# Shaping a minibinder against a fungal cupin

The target is a cupin type-1 domain-containing protein from Helotiales, possibly one domain of it: MRYISEKPQTSWHPLTMAPPKFTTKSVDSVAADAAHAELAKFVESRNPGVVDKKPDMALDFESYLKTPDLQKTNALVTDFLNNEGKRLAAEFLETKDARLVRSFVVLYCARQTRKWNTGLGEVTIILALGPLSCGNGLPKFENDPGKDLTSGDALLVGADTPHILDTNGGGGFALVSDWAA

The starting design is a 92-residue minibinder: GEEYIIRSEEDVAEAIEELSEVLPKAVVRHVLDVLVYKGMLDRSDARELEEEFGLEEEEEEEAFDEPISLYYEDDEDGSPPVKLRLPRLGEQ

The predicted pose of the binder on its target:
Amino acid sequence: MRYISEKPQTSWHPLTMAPPKFTTKSVDSVAADAAHAELAKFVESRNPGVVDKKPDMALDFESYLKTPDLQKTNALVTDFLNNEGKRLAAEFLETKDARLVRSFVVLYCARQTRKWNTGLGEVTIILALGPLSCGNGLPKFENDPGKDLTSGDALLVGADTPHILDTNGGGGFALVSDWAA
Amino acid sequence: GEEYIIRSEEDVAEAIEELSEVLPKAVVRHVLDVLVYKGMLDRSDARELEEEFGLEEEEEEEAFDEPISLYYEDDEDGSPPVKLRLPRLGEQ
């Protein structure tokens, strides 16, 4: 049984969904590769083979706080969030000034078990640190043809581009940030 | 790091309150952001918790060498309970 007494829900119907917006070289690929190498070394030293460990738990992702051991990553994050990330967010949101709401660096792991969506009036920017695709953790979205990101590329996701749960590989790194007008 | 278990989405506010008593604000804010990212907490509720516990934008220079990891039960149903592995505190 389906009721359609609500016109706004009909307007929200998938026919009005937008794909995520791709950008290339949002940061220098050499810098993004350096951050990737730093992160991979950091993760391997602390938890060898973390993406392959399955027997006692299902690991969705790891996220990283600022630490002195991640100096190249921290510098890239600060630079992106203050410059290109802010510009991309402001352009997407059609505002003069975008406000950073949250950000963190993630290692995607093999299982992504919960659906999420970007909030109304917000944009999520996924910045690739190293190669990033659905094969190593990049989330899938409705109306997305499945674009692979190279290091330094970004994907912008609005509220009208819902996440699709899927079985992904792991091992990819990204900076994830949410922005509001 | 220590494990903290959230057994339902209803328990998120209590979890934030408990963690706020023992962890630095930057870590608690990070946990909150992770929970929003994974859809366990909607954004308006997150804003309320940020205000209640003083977690609004902080520039802290605390160094933490452990990640925050999101785990769940082996059943793979994607619902709570979930486990968070949190940074160790104190010995810096």
């Amino acid at each position: 049984m389906r009721y359609i007494s609500e016109k706004p829900q009909t307007s929200w119907h998938p026919l009005t969904m937008a794909p995520p917006k791709f950008t290339t070289k949002s940061v220098d690929s050499v810098a993004a590769d350096a951050a990737h190498a730093e992160l991979a070394k950091f993760v391997e030293s602390r938890n060898p083979g973390v993406v392959d460990k399955k027997p006692d738990m299902a690991l969705d992702f790891e996220s990283y706080l600022k630490t002195p051991d991640l100096q190249k990553t921290n510098a890239l994050v600060t630079d992106f969030l203050n410059n290109e990330g802010k510009r991309l967010a402001a352009e997407f949101l059609e505002t003069k000034d975008a406000r950073l709401v949250r950000s963190f660096v993630v290692l995607y792991c093999a299982r992504q078990t919960r659906k999420w969506n970007t909030g109304l009036g917000e944009v999520t920017i996924i910045l690739a640190l190293g190669p990033l695709s659905c094969g190593n953790g990049l989330p899938k979205f409705e109306n997305d043809p499945g674009k692979d990101l190279t290091s330094g590329d970004a994907l912008l996701v609005g509220a009208d581009t819902p996440h699709i749960l899927d079985t992904n590989g792991g091992g990819g790194f990204a900076l994830v940030s949410d922005w509001a007008a | 790091g220590e494990e903290y278990i959230i057994r339902s989405e209803e328990d998120v506010a209590e979890a934030i309150e408990e963690l706020s008593e023992v962890l630095p604000k930057a870590v608690v804010r990070h946990v909150l952001d992770v929970l929003v990212y994974k859809g366990m907490l909607d954004r308006s509720d997150a804003r309320e918790l940020e205000e209640e516990f003083g977690l609004e934008e902080e520039e802290e220079e605390e160094a933490f060498d452990e990640p925050i990891s999101l785990y769940y039960e082996d059943d793979e149903d994607g619902s709570p309970p979930v486990k968070l592995r949190l940074p160790r505190l104190g010995e810096q």

The site includes a target strand running from Ala58 to Lys66, the hydrophobic residues Phe104, Trp116 and Val176, and charged ones such as Arg102, Arg114, Glu122 and Asp178. The binder meets it with helices, loops and a strand of its own.

All structures and binding effects here are computed, not measured. Each round changes binder residues in the baseline, the best design so far.

## 1. What do Lys38 to Leu and Arg85 to His do?

Predicted binding is greatly reduced. Lys38, in the binder's second helix, forms a salt bridge with target Asp60 and rests against Phe61. Uncharged leucine keeps neither contact, and the binder shifts. Position 85 has no lasting target contact either way, making Lys38 the likelier cause.

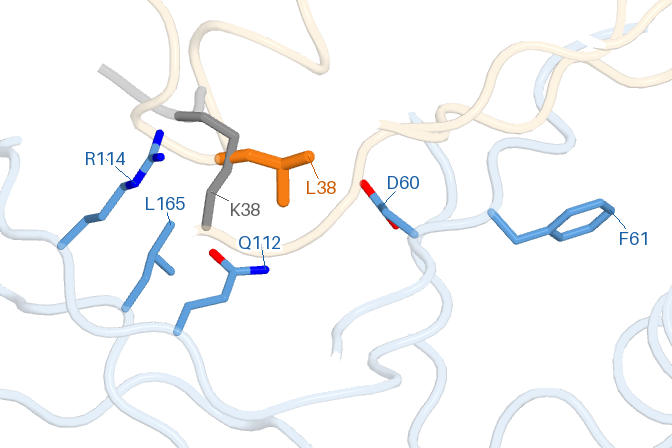
Lys38 to Leu near target Asp60, Phe61 and Arg114, with the old side chain gray, the new one orange and target residues blue. Only one of the repeated predictions is pictured each time, with dashes for its possible hydrogen bonds; some don't hold up in repeat predictions, and the text doesn't count them.

## 2. How about Val36 to Glu with Tyr37 to Leu?

This is a poorer predicted binder. In the second helix, Glu36 trades packing against target Arg102 for a salt bridge. Leu37 still touches target Phe61, Phe104 and Trp116, but loses tyrosine's contact with Val176 and hydrogen bond to Tyr108. The new charge pair apparently cannot make up for the smaller side chain.

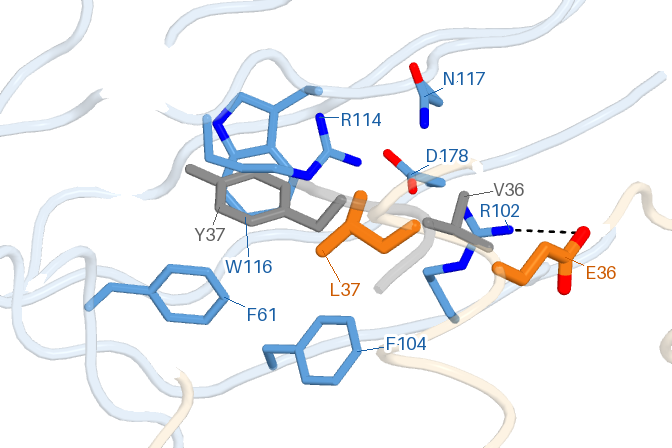
Tyr37 to Leu and Val36 to Glu, with target Phe61, Arg102, Phe104 and Trp116.

## 3. What follows from Tyr37 to Phe, Glu50 to Asp and Pro67 to Val?

Predicted binding is sharply reduced. Phe37 keeps the hydrophobic contacts but has no hydroxyl to bond with target Tyr108. Asp50, in the third helix, loses a faint contact with target Arg102, while Val67, in a loop, keeps target Tyr64 but lets go of Glu62. The hydroxyl may matter, though the three changes cannot be separated.

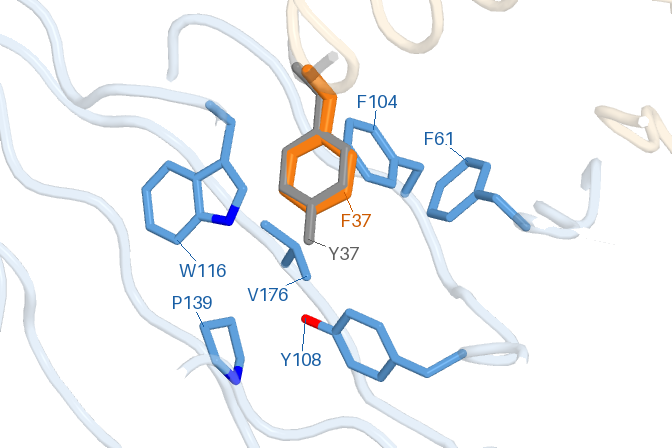
Tyr37 to Phe among target Phe61, Phe104, Tyr108, Trp116 and Val176.

## 4. What about Arg29 to Leu, Arg43 to Tyr and Pro87 to Met?

The result is a much poorer predicted binder, with no reliable placement on the target. In the baseline, Arg29 hydrogen-bonds to the backbone of target Val101, and Pro87 only grazes Leu65. Arg43, in the third helix, forms salt bridges with target Glu122 and Asp178. Removing its charge is a plausible cause.

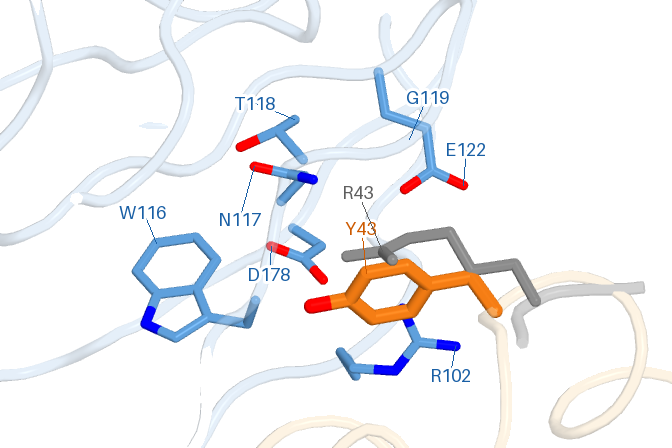
Arg43 to Tyr, overlaid on the earlier pose, near target Asn117, Glu122 and Asp178.

## 5. How does the design take Ala63 to Glu and Leu89 to Val?

Predicted binding is improved, and both changes enter the baseline. In a binder loop, Glu63 keeps alanine's contact with target Pro68 and also reaches Lys66. Its length and negative charge may suit that neighbor, though no salt bridge appears. Position 89 stays off the interface. Elsewhere, binder Lys83 now packs against target Met57, and binder Pro87 against target Leu65.

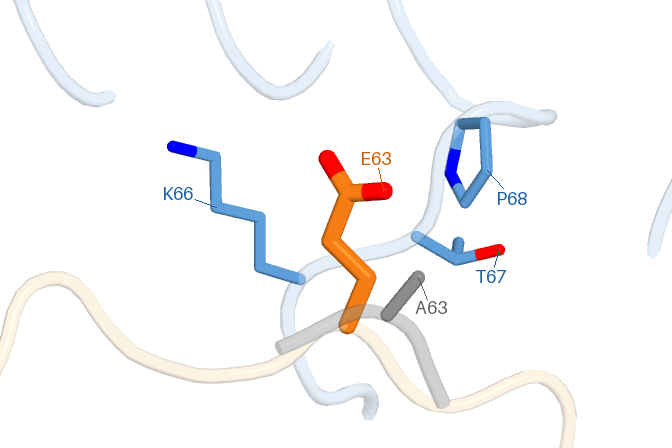
Ala63 to Glu beside target Lys66, Thr67 and Pro68.

## 6. What comes of Val36 to Glu with Pro87 to Leu?

Predicted binding is heavily reduced, and the binder finds no dependable pose. The pair replaces the valine lying against target Arg102 and the loop proline against target Leu65. Both designs with Glu36 have lost ground, but without a pose the contacts cannot show which change matters here.

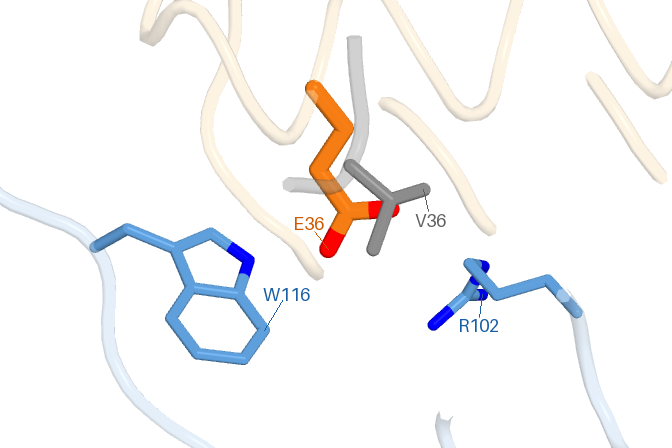
Val36 to Glu with target Arg102 and Trp116.

## 7. What happens with Gly39 to Gln and Leu70 to Arg?

They make a far poorer predicted binder, in a shifted pose. Gln39, just past the second helix, touches target Trp116 but loses glycine's backbone hydrogen bond to Arg114. Leu70 pairs backbone to backbone with target Asp60 and Phe61, whereas Arg70 holds no lasting contact. Losing that strand pairing is probably costly.

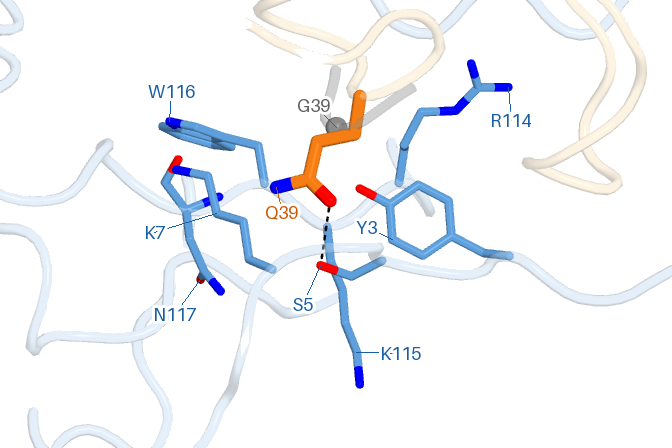
Gly39 to Gln near target Arg114, Lys115 and Trp116.

## 8. Where do Lys38 to Gln, Arg43 to His and Tyr71 to Arg lead?

Predicted binding is greatly reduced. Gln38 loses the salt bridge to target Asp60. His43 hydrogen-bonds to target Arg102 and Glu122, but the bridges to Glu122 and Asp178 disappear. On the binder's strand, Arg71 gains a bridge to target Glu62 while giving up Met57 and Ala58. The new polar contacts seem a weak substitute for the old.

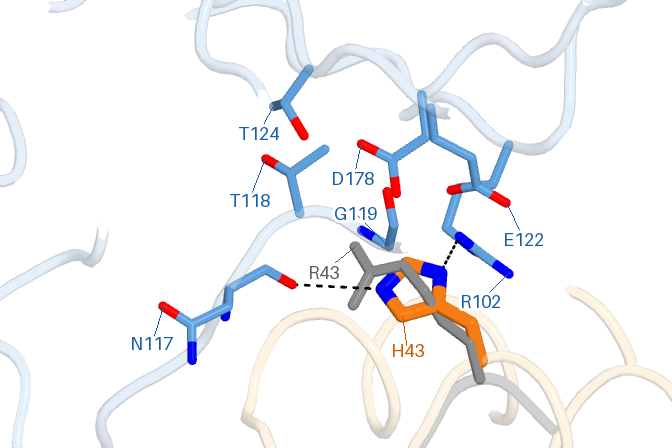
Arg43 to His near target Arg102, Asn117, Gly119, Glu122 and Asp178.

## 9. What is the effect of Arg43 to Tyr with Ser69 to Phe?

This is a much poorer predicted binder. Tyr43 leans on target Arg102 and Glu122 without forming salt bridges. Phe69, on the binder's strand, loses serine's hydrogen bond to target Glu62 and only brushes the surface. The pose moves, suggesting that at least one ring fits badly in these polar surroundings.

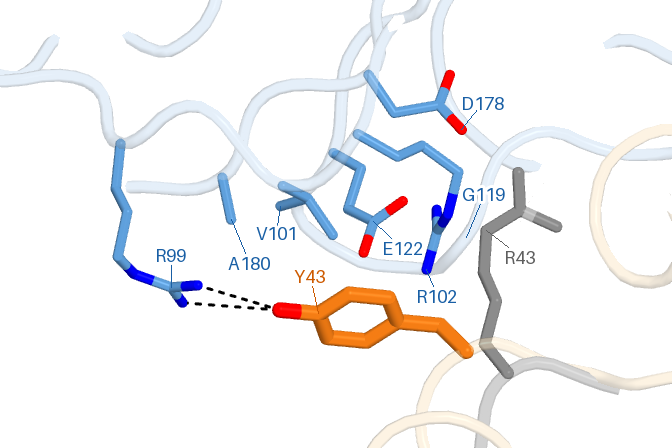
Arg43 to Tyr with target Arg102, Gly119, Glu122 and Asp178.

## 10. What do Asp75 to Tyr and Lys83 to Glu bring?

Predicted binding is reduced. Loop position 75 has no stable target contact before or after. Glu83, in the binder's third strand, drops lysine's packing against target Met57, and binder Pro87 leaves target Leu65. Both contacts arrived in round 5, so these peripheral touches may be useful.

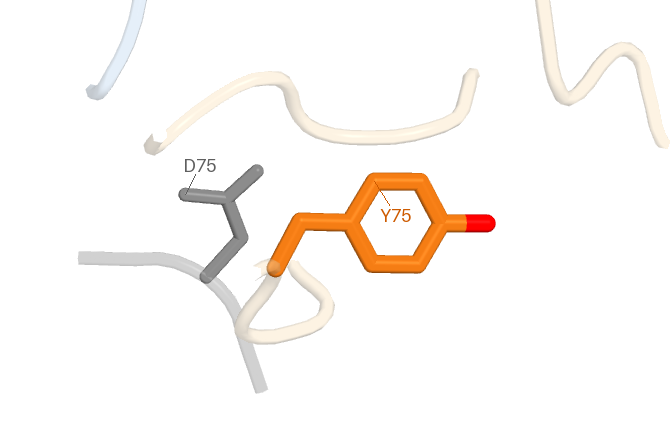
Asp75 to Tyr, with no target residue near enough to draw.

## 11. How do Lys38 to Met and Asp65 to Pro fare?

The pair gives a poorer predicted binder. Met38 preserves packing against target Phe61 but cannot form the Asp60 salt bridge, hinting that a lysine-like shape is not enough. In the binder's loop, Pro65 loses a backbone hydrogen bond to target Arg46, and some packing along the nearby strand goes too.

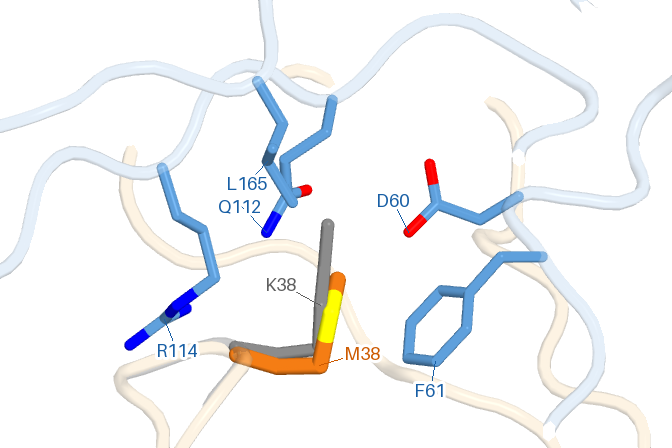
Lys38 to Met near target Asp60, Phe61 and Arg114.

## 12. What about His30 to Phe, Ile68 to Val and Lys83 to Glu?

Predicted binding is steeply reduced, and no trustworthy pose emerges. His30, in the second helix, normally hydrogen-bonds to target Ser63 while touching Leu65 and Phe104. Phenylalanine's ring cannot make that bond. Valine shortens a strand residue that also touches target Leu65, and Glu83 replaces the lysine against target Met57. Any of these could contribute.

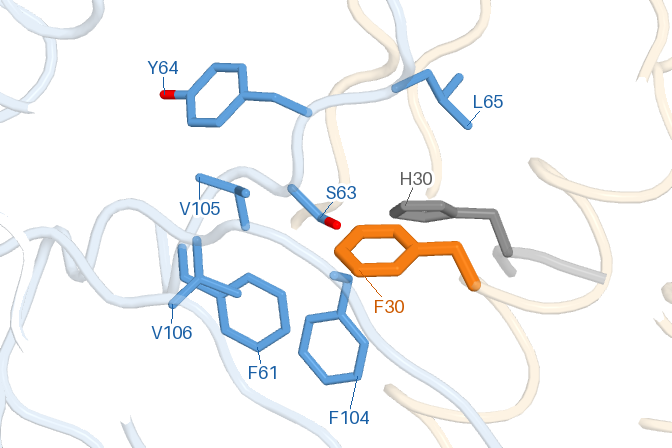
His30 to Phe, overlaid on the earlier pose, near target Ser63, Leu65 and Phe104.

## 13. What results from Glu63 to Lys, Glu66 to Lys and Glu73 to Asp?

Predicted binding is reduced by these loop changes. Lys63 loses target Lys66 and only skims Pro68, the binder's Lys66 grazes target Arg46, and Asp73 lets go of target Met57. Binder Phe64 also loses its backbone hydrogen bonds to the target. Positive charges near the target's own lysine and arginine may push the loop away.

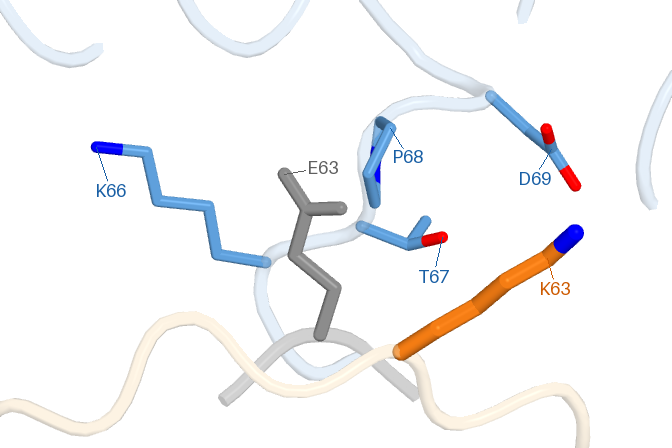
Glu63 to Lys beside target Lys66, Pro68 and Asp69.

## 14. How does Arg43 to Leu work with Pro67 to Tyr?

It yields a far poorer predicted binder. Leu43 merely touches target Glu122, without arginine's salt bridges or its hydrogen bond to the Asn117 backbone. Tyr67 keeps target Tyr64 and reaches Phe42 and Arg46, but leaves Glu62. Broader packing there evidently does not rescue the pair.

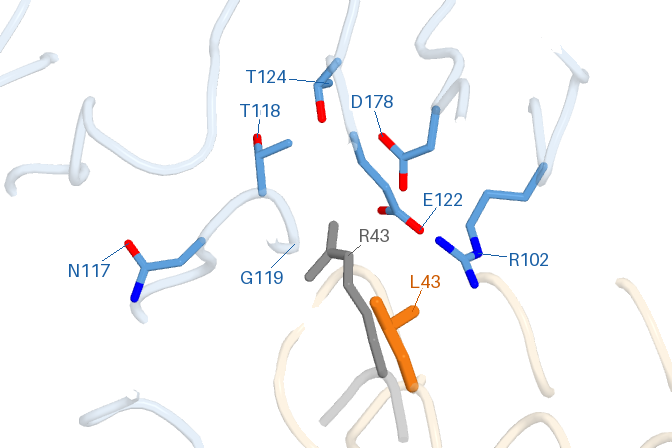
Arg43 to Leu near target Asn117, Glu122 and Asp178.

## 15. What happens with Val22 to Arg, Glu58 to Phe and Tyr72 to Lys?

This is a better predicted binder, and all three changes join the baseline. Position 22, in the first helix, and position 58, in a loop, make no lasting target contact. On the strand, Lys72 keeps tyrosine's backbone pairing with target Ala58 and its packing against Asp60. A positive charge might suit that aspartate, but the unchanged contacts do not explain the gain.

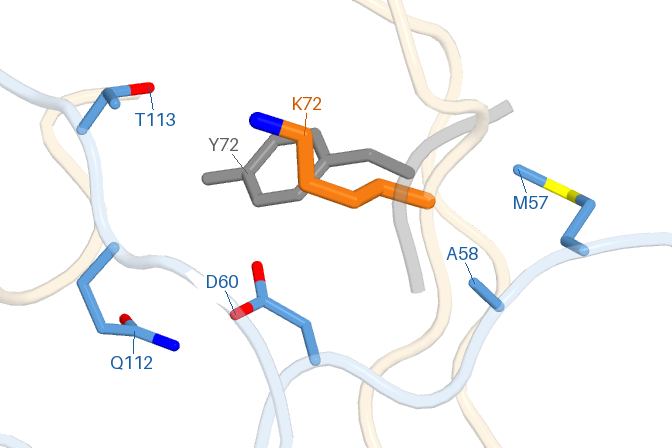
Tyr72 to Lys near target Met57, Ala58 and Asp60.

## 16. What do Val36 to Leu and Pro67 to Ile do?

Predicted binding is greatly reduced, although both keep their contacts. Leu36 still meets target Arg102, and Ile67 adds target Phe42 to proline's partners. However, binder Phe64 loses its backbone hydrogen bonds to target Lys66 and Thr67. Proline's rigid ring may help hold this loop in shape.

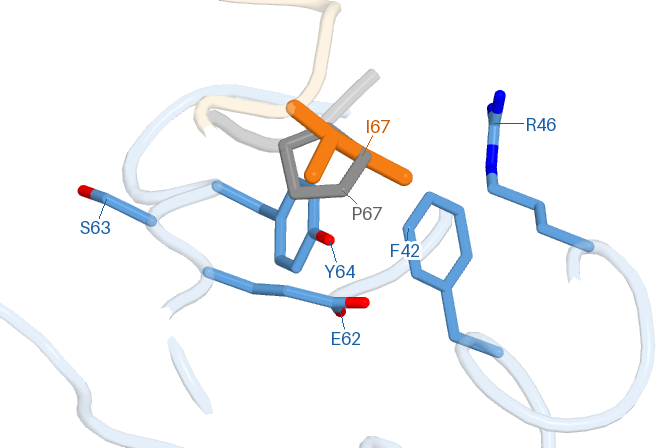
Pro67 to Ile among target Phe42, Arg46, Glu62 and Tyr64.

## 17. What comes of Lys38 to Gln with Pro67 to Ile?

The design is a much poorer predicted binder. Gln38 swaps the salt bridge to target Asp60 for a hydrogen bond and leaves Phe61. Ile67 touches target Phe42 and Tyr64 but loses Arg46 and Glu62. As before, the lost charge and the lost proline are both plausible causes.

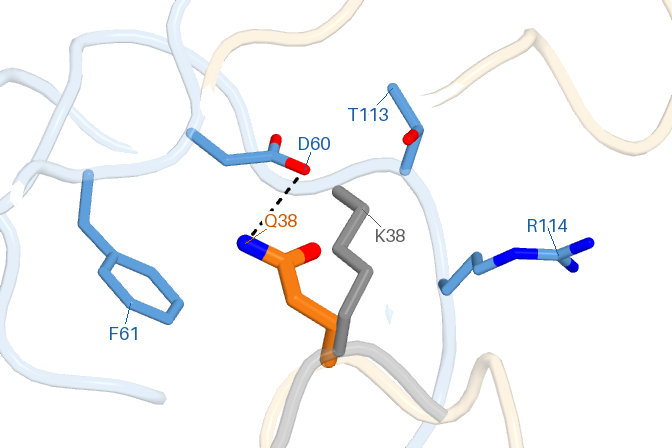
Lys38 to Gln near target Asp60, Phe61 and Arg114.

## What this target wants

The best design comes from round 15 and carries Val22 to Arg, Glu58 to Phe, Ala63 to Glu, Tyr72 to Lys and Leu89 to Val. It is a better predicted binder than the start, with a confidently modelled interface.

Its sequence is: GEEYIIRSEEDVAEAIEELSERLPKAVVRHVLDVLVYKGMLDRSDARELEEEFGLEEFEEEEEFDEPISLYKEDDEDGSPPVKLRLPRVGEQ

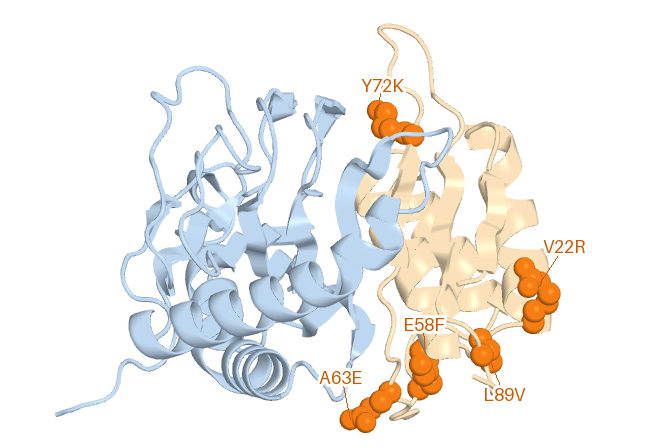
The final complex, with the target pale blue, the binder pale orange and side chains that differ from the start as orange spheres.

No change was tested alone, so these preferences are inferences. The predictions favor long, positive side chains facing the target's acids: Lys38 against Asp60, and Arg43 against Glu122 and Asp178. Every design replacing either one fares worse. They also favor rings that both pack and hydrogen-bond, with Tyr37 reaching target Phe61, Phe104 and Tyr108, and His30 reaching target Ser63 and Leu65. Binder Asp33 and compact Val36 meet target Arg102.

Along the target's strand, the models favor backbone pairing through binder Ile68, Leu70 and Lys72, with small, polar Ser69 facing target Glu62. In the preceding loop they prefer rigid Pro67, and glutamate at 63 beside target Lys66.

The predictions argue against removing the charges at 38 and 43, stripping the polar groups from 30 and 37, replacing Pro67, or adding positive charge to its loop. Here, a new contact seldom appears to repay the loss of an established one.